# Design review: a minibinder for a Pseudomonas DUF1353 protein

The target was a DUF1353 domain-containing protein from Pseudomonas.

Target sequence: MPFRSDLIVKAVNGSPLWDLVRPLFFVTANGRPVTVPAGYRTDLASVPRPVWWLVPRDDEMARRPAVVHDYIYTNLTRKFTKAEADLVFYQALQEEGMHKPLAWLMYSAVRIGGRGNWSA

Starting binder sequence: MSLEEARRLIRERREEKRKRSIRDGFRPISEDTYPVRPSEKAKERSRKYHELLIFLIKTGNPELLIEFIRVFFFGQ

In silico complex, binder last:
Amino acid sequence: MPFRSDLIVKAVNGSPLWDLVRPLFFVTANGRPVTVPAGYRTDLASVPRPVWWLVPRDDEMARRPAVVHDYIYTNLTRKFTKAEADLVFYQALQEEGMHKPLAWLMYSAVRIGGRGNWSA
Amino acid sequence: MSLEEARRLIRERREEKRKRSIRDGFRPISEDTYPVRPSEKAKERSRKYHELLIFLIKTGNPELLIEFIRVFFFGQ
Repeated sequence: MPFRSDLIVKAVNGSPLWDLVRPLFFVTANGRPVTVPAGYRTDLASVPRPVWWLVPRDDEMARRPAVVHDYIYTNLTRKFTKAEADLVFYQALQEEGMHKPLAWLMYSAVRIGGRGNWSA
Repeated sequence: MSLEEARRLIRERREEKRKRSIRDGFRPISEDTYPVRPSEKAKERSRKYHELLIFLIKTGNPELLIEFIRVFFFGQ
């Protein structure tokens, strides 16, 4: 299974943000591990921030994929290109159970957007 | 899937998004941890949305397809 752990979060007191209680483990289609560490702070948005004007943030199917994607965008820019990170998001959506046509539309939105948050 | 069912699903999604803004204003007060995963209902809705997308593509109804994209993938 590409997702090797659950996303488990704790509310940040006085904030709309959440902290991961345990690492979130994901393995890409080509076998690359991605580990989002415990303590990573996230807004649990279902899509990366650069596309919030395009895509709704409340899709339960996209929450784990978005955490992985956001982590790559902000912390793994030396290991992944934007194109690779966006493909990881596409894979992760399908692993959550989203059918390819819907996942492709979400993937397309991050491919078009997302450049502003890419830290490399 | 029928045209009426397609219109109903789009209306229901729009109403859910409108209601969501009220609920998102409330934070849990608990120190407990929460697993974040799709519910079985969310998985079933994702399957229905897939069927709706395929239906709109196959029937060639561009007005409904545009509305579907706006409601499901944009903040409209």

All structures were modeled, so every effect on binding is a prediction rather than a measurement.

## Candidate 1

The binder received three swaps: R to G at position 20, P to S at position 38 and L to E at position 53. Loop residue R20 had grazed target D58, loop residue P38 had rested against target M61 and E96, and L53 in helix 2 had covered target P101 and L105.

Predicted affinity fell, and the starting design remained the parent. The candidate could not be placed reliably on the target. A charge beside nonpolar residues may have been costly, though no swap was isolated.

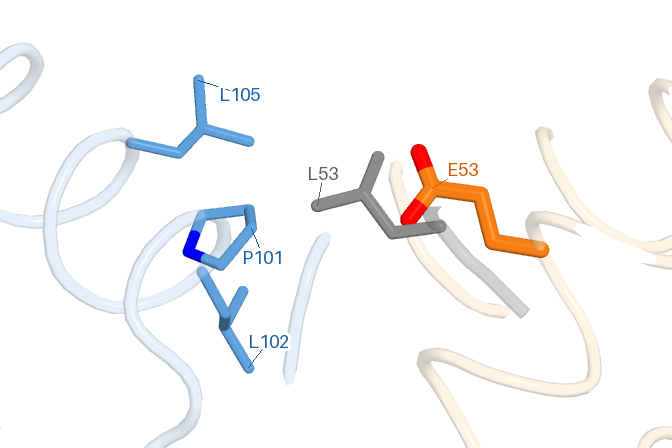
L to E at position 53, with the old side chain gray, the new one orange, and target P101, L102 and L105 blue. In every panel, a dashed line is a polar contact in that particular model; the discussion ignores those that don't recur across predictions.

## Candidate 2

The swaps were R to Y at position 20, L to K at position 53 and I to T at position 54. Binder R20 had lightly touched target D58, L53 had leaned on target P101 and L105, and I54 had just reached P101.

The set was predicted to destabilize the complex and was dropped. No dependable binding mode emerged. Both charges had now appeared at position 53 in losing combinations, hinting that this patch prefers a nonpolar partner.

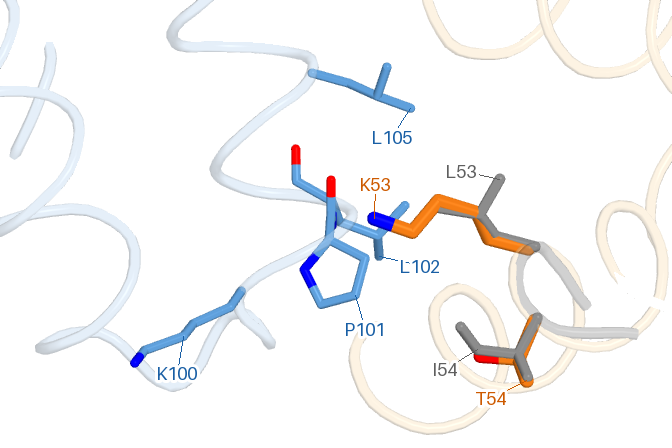
L to K at position 53 and I to T at position 54, overlaid on the parent's pose near target K100, P101, L102 and L105.

## Candidate 3

A single swap, P to D at position 38, altered the binder loop between strand 2 and helix 2, where proline had met target M61 and E96.

The predicted effect was negative, so proline stayed. The new contacts were uncertain, but aspartate may have repelled target E96 while giving up proline's rigidity and nonpolar surface.

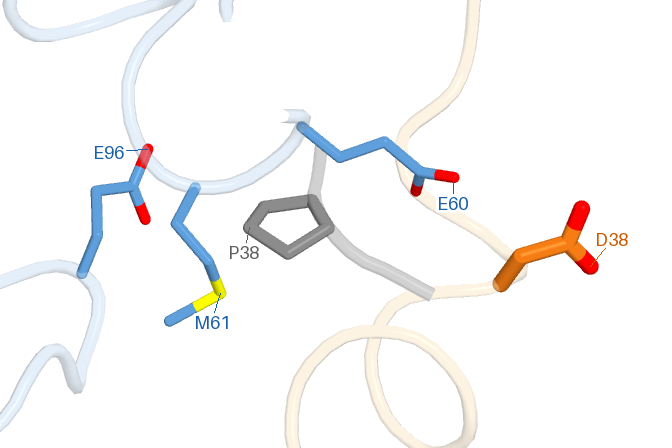
P to D at position 38, overlaid on the parent's pose near target E60, M61 and E96.

## Candidate 4

This candidate combined R to Q at position 27, K to R at position 43 and F to G at position 73. Binder R27 in strand 1 had hydrogen-bonded to the backbone of target V12, S15 and P16, and K43 had brushed target M61. F73 in helix 3 had contacted target L105 and M106 and shared a backbone hydrogen bond with target V55.

Together the swaps were expected to hurt, and none was kept. The pose was unresolved. Losing either the aromatic ring or arginine's hydrogen bonds could account for the result.

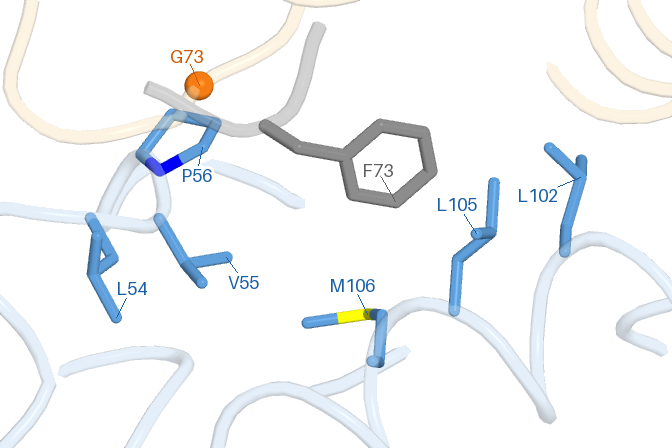
F to G at position 73, overlaid on the parent's pose near target V55, L105 and M106.

## Candidate 5

The swap P to Y at position 38 again replaced the binder proline lying against target M61 and E96.

It was predicted to be deleterious and was discarded. The model offered no trustworthy placement. Since aspartate and tyrosine each lost on their own, this loop probably depends on proline's compact shape or restricted backbone.

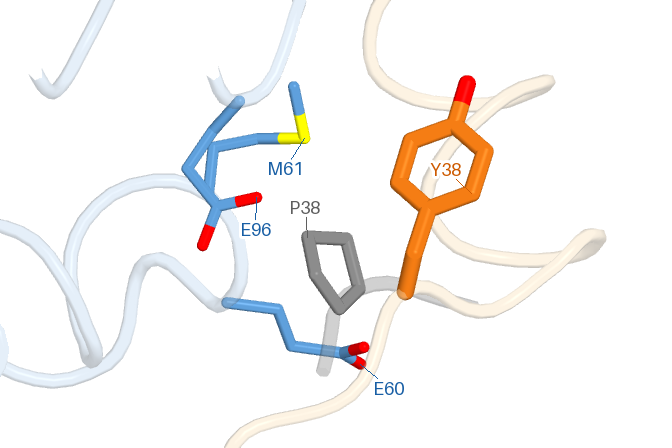
P to Y at position 38, overlaid on the parent's pose near target E60, M61 and E96.

## Candidate 6

In binder helix 3, F to V at position 74 replaced a residue that had met target L54 through both its ring and a backbone hydrogen bond.

The swap was predicted to be neutral, and the parent was retained. Valine lost the side-chain contact but kept the hydrogen bond, and binder G75 also bonded to the backbone of target L54. The ring therefore seemed dispensable.

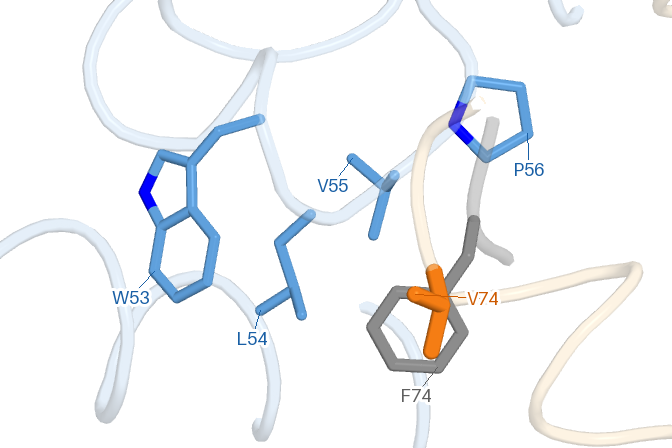
F to V at position 74, with target W53, L54, V55 and P56.

## Candidate 7

The swap D to N at position 32 changed a binder loop residue that had only skimmed target V9 and K10.

Predicted affinity rose, making this the new parent. The pose shifted, and N32 formed a backbone hydrogen bond with target A11. Binder I22 gained contact with target W18 and L44, and binder I29 with target I8, while binder T33 left target V21. Asparagine may have favored a loop shape that extended the pairing with the target's strand.

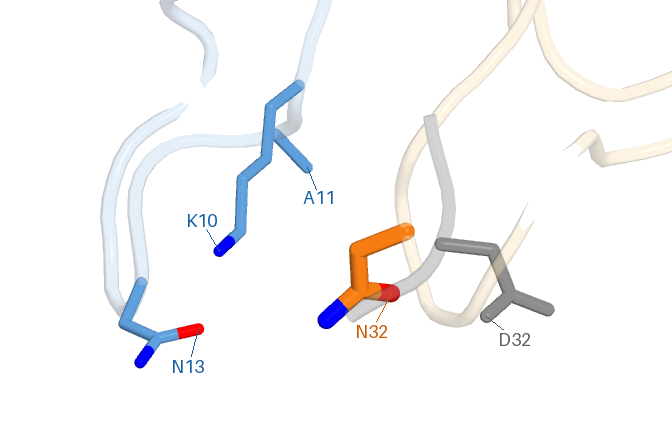
D to N at position 32, with target K10, A11 and N13.

## Candidate 8

The swaps were E to R at position 31, Y to R at position 49 and F to N at position 73. Binder E31 and Y49 had made glancing contact with target K10 and L102, respectively, while F73 had pressed against target L105 and M106.

The predicted effect was strongly negative, and the parent stood. No reliable pose was found. Possible causes included a positive charge near target K10 and polar groups facing the nonpolar side of the target helix.

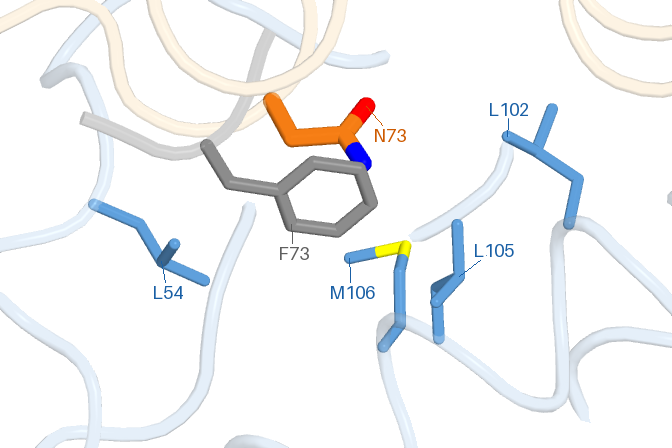
F to N at position 73, overlaid on the parent's pose near target L54, L102, L105 and M106.

## Candidate 9

This candidate carried R to I at position 14, S to I at position 46 and F to Y at position 73. Binder R14 in helix 1 had grazed target R57, S46 in helix 2 had touched target M61, and F73 had covered target L105 and M106.

Predicted affinity fell sharply, and the swaps were dropped. The binding geometry was uncertain. Burying tyrosine's hydroxyl or crowding target M61 with a branched side chain might have contributed, but the effects could not be separated.

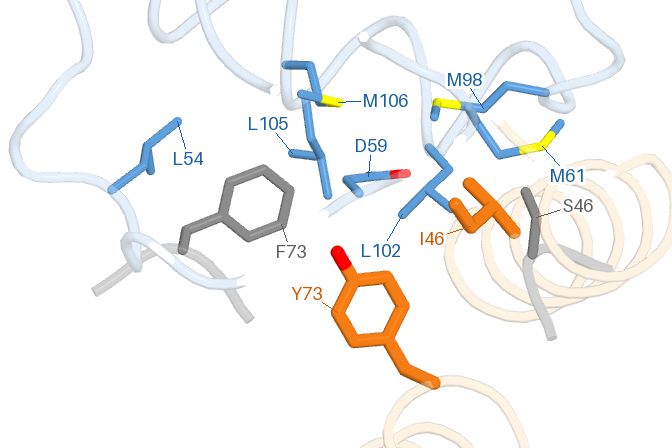
F to Y at position 73 and S to I at position 46, overlaid on the parent's pose near target M61, M98, L105 and M106.

## Candidate 10

In binder strand 2, P to K at position 35 replaced a proline in marginal contact with target L7 and I8.

The swap was predicted to stabilize the complex and was carried forward. K35 lay against target D6 and formed a salt bridge with it. Binder I22 traded its packing for a backbone hydrogen bond to target R63, and binder D24 approached the like-charged target E60. The salt bridge, perhaps with a more regular strand, apparently outweighed any cost.

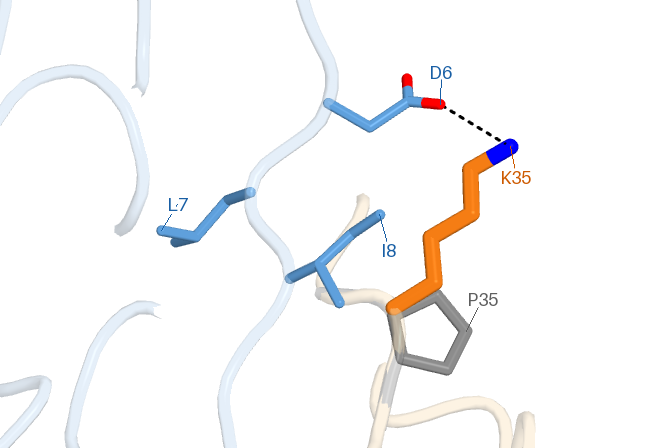
P to K at position 35, with target D6, L7 and I8.

## Candidate 11

The swap L to F at position 53 enlarged the binder side chain resting on target P101 and L105.

Predicted affinity was essentially unchanged, so leucine stayed. Phenylalanine kept those contacts and also reached target L102. The patch seemed to accept a larger nonpolar group without rewarding it in this parent.

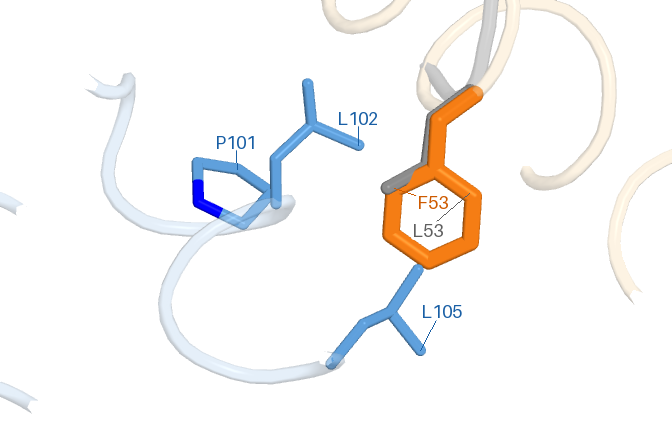
L to F at position 53, with target P101, L102 and L105.

## Candidate 12

The swaps were R to S at position 20, Y to R at position 34 and F to I at position 73. Binder R20 had formed a salt bridge with target D58, and Y34 in strand 2 had paired with target V9 and leaned on target W18. F73 had contacted target L105 and M106 and bonded to the backbone of target V55.

The combination was predicted to be deleterious and was set aside. R34 preserved tyrosine's contacts, but S20 had no lasting partner and I73 kept only target L105. The lost salt bridge and reduced nonpolar coverage were both plausible causes.

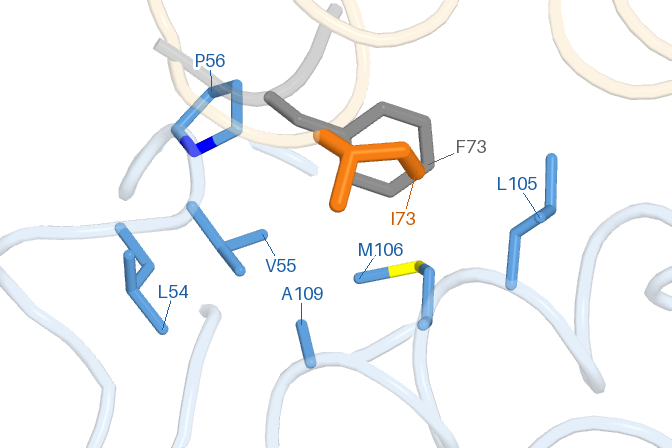
F to I at position 73, with target L54, V55, L105 and M106.

## Candidate 13

The swap R to K at position 37 changed a binder loop residue that had formed a salt bridge with target D6 while lying against the like-charged target R64.

The predicted effect was neutral, leaving the parent in place. K37 gave up both interactions and merely brushed target E60. Losing an attraction and a repulsion together may have balanced out.

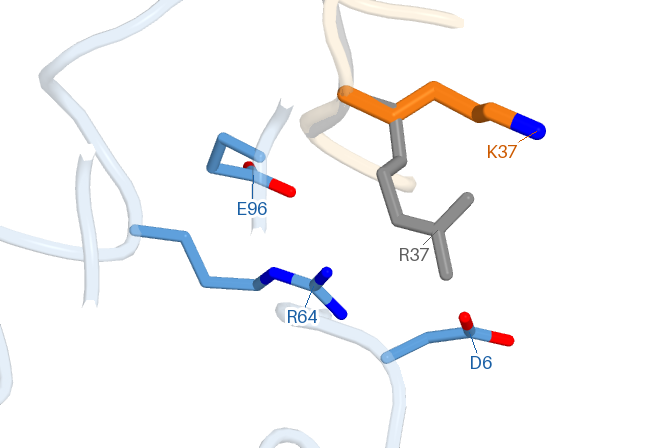
R to K at position 37, with target D6, R64 and E96.

## Candidate 14

This candidate combined F to M at position 26, I to L at position 29 and S to H at position 46. In binder strand 1, F26 had contacted target W18, L44 and R63, and I29 had contacted target I8. Binder S46 had touched target M61.

The set was predicted to be beneficial and became the parent. M26 kept only target W18, and L29 stayed on target I8. H46 spanned target M61, M98, H99 and L102 and hydrogen-bonded to the H99 backbone. Histidine's ability to fill space while satisfying a polar group offered one explanation, though it was not tested alone.

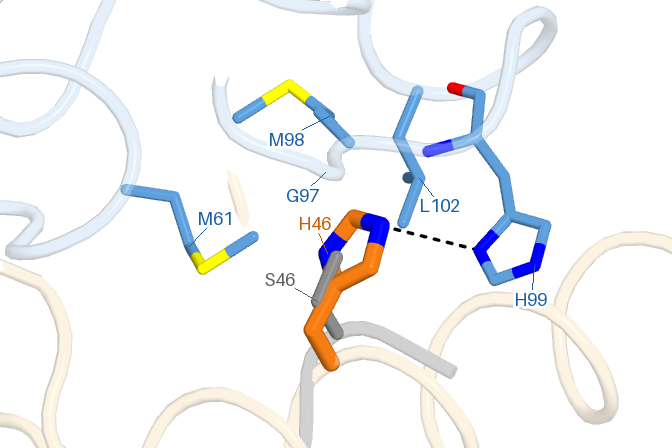
S to H at position 46, with target M61, G97, M98, H99 and L102.

## Candidate 15

The swaps were Y to E at position 49, L to F at position 53 and I to L at position 69. Binder Y49 had skimmed target L102, L53 had rested on target P101 and L102, and I69 in helix 3 had just reached target L105.

Predicted affinity rose substantially, and all three swaps were carried forward. E49 settled against target L102, F53 covered target P101, L102 and L105, and L69 met target L105. Binder F72 also gained target M106. Since F53 alone had been neutral in an earlier parent, the gain probably reflected several side chains fitting together around the target helix.

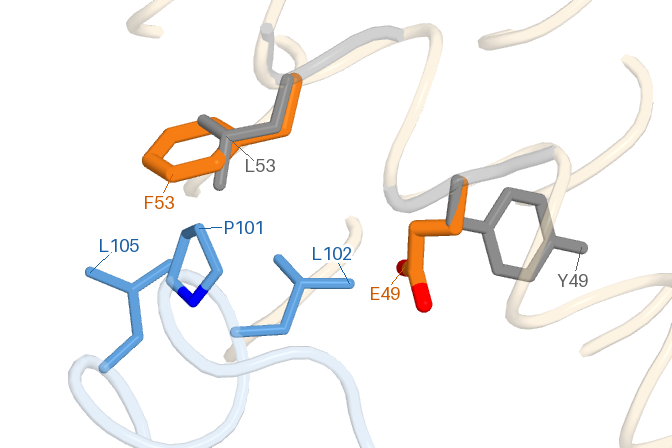
L to F at position 53 and Y to E at position 49, with target P101, L102 and L105.

## Candidate 16

Three binder phenylalanines changed: F to Y at position 53, F to I at position 72 and F to M at position 73. F53 had covered target P101, L102 and L105; F72, target L102, L105 and M106; and F73, target L54, V55 and L105.

These swaps were expected to hurt and were not kept. Y53 retained only target P101, I72 made only faint contacts, and M73 lost target V55. New hydrogen bonds elsewhere apparently did not make up for the thinner nonpolar packing.

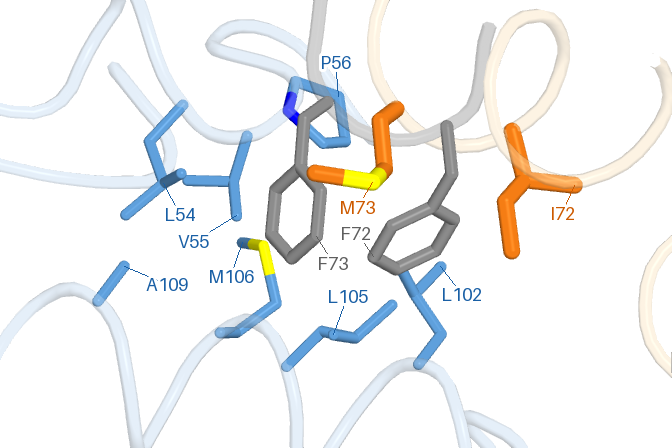
F to M at position 73 and F to I at position 72, with target L54, V55, L102, L105 and M106.

## Candidate 17

Binder helix 2 received A to L at position 42, E to D at position 49 and F to Y at position 53. A42 had sat against target E60, E49 against target L102, and F53 against target P101, L102 and L105.

The set was predicted to destabilize the complex severely, so the parent remained. L42 reached target E60 and M61, but D49 scarcely met target L102 and Y53 again kept only target P101. Binder R45 lost its salt bridge to target E60, and binder H46 its hydrogen bond to target H99. Leucine's bulk, aspartate's shorter reach or tyrosine's hydroxyl may have unseated the helix.

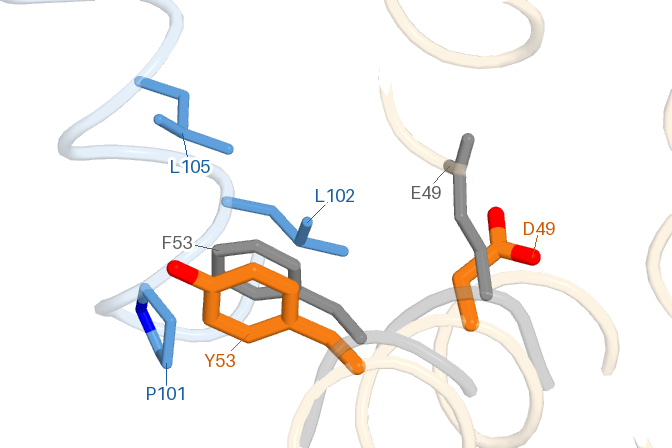
F to Y at position 53 and E to D at position 49, with target P101, L102 and L105.

## The resulting design and the target's preferences

Candidate 15 was the best design, with predicted affinity far above that of the start. It accumulated the swaps from candidates 7, 10, 14 and 15.

Final binder sequence: MSLEEARRLIRERREEKRKRSIRDGMRPLSENTYKVRPSEKAKERHRKEHELFIFLIKTGNPELLIEFLRVFFFGQ

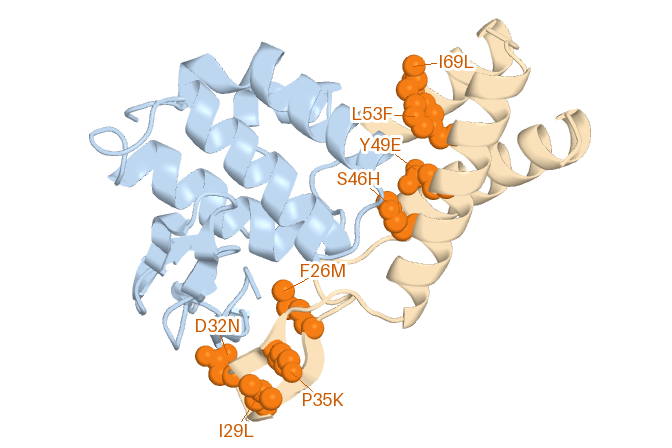
The final complex, with the target pale blue, the binder pale orange and side chains that differ from the start as orange spheres.

The predictions favored broad nonpolar coverage of target P101, L102, L105 and M106, supplied by binder F53, L69, F72 and F73, with the long side chain of E49 alongside. Along the target's strand, they favored backbone pairing from binder N32, Y34 and V36 to target A11, V9 and L7, plus a positive side chain at position 35 facing target D6. Between these regions, the favored binder had proline at 38, a small residue at 42, S39 and R45 bonding to target E60, and histidine at 46 reaching the backbone of target H99. Binder positions 37 and 74 each tolerated the swap tried.

The clearest thing to avoid was replacing binder P38. The predictions also disfavored every candidate that put a charge or tyrosine at position 53 or replaced F73, although those swaps always came with others.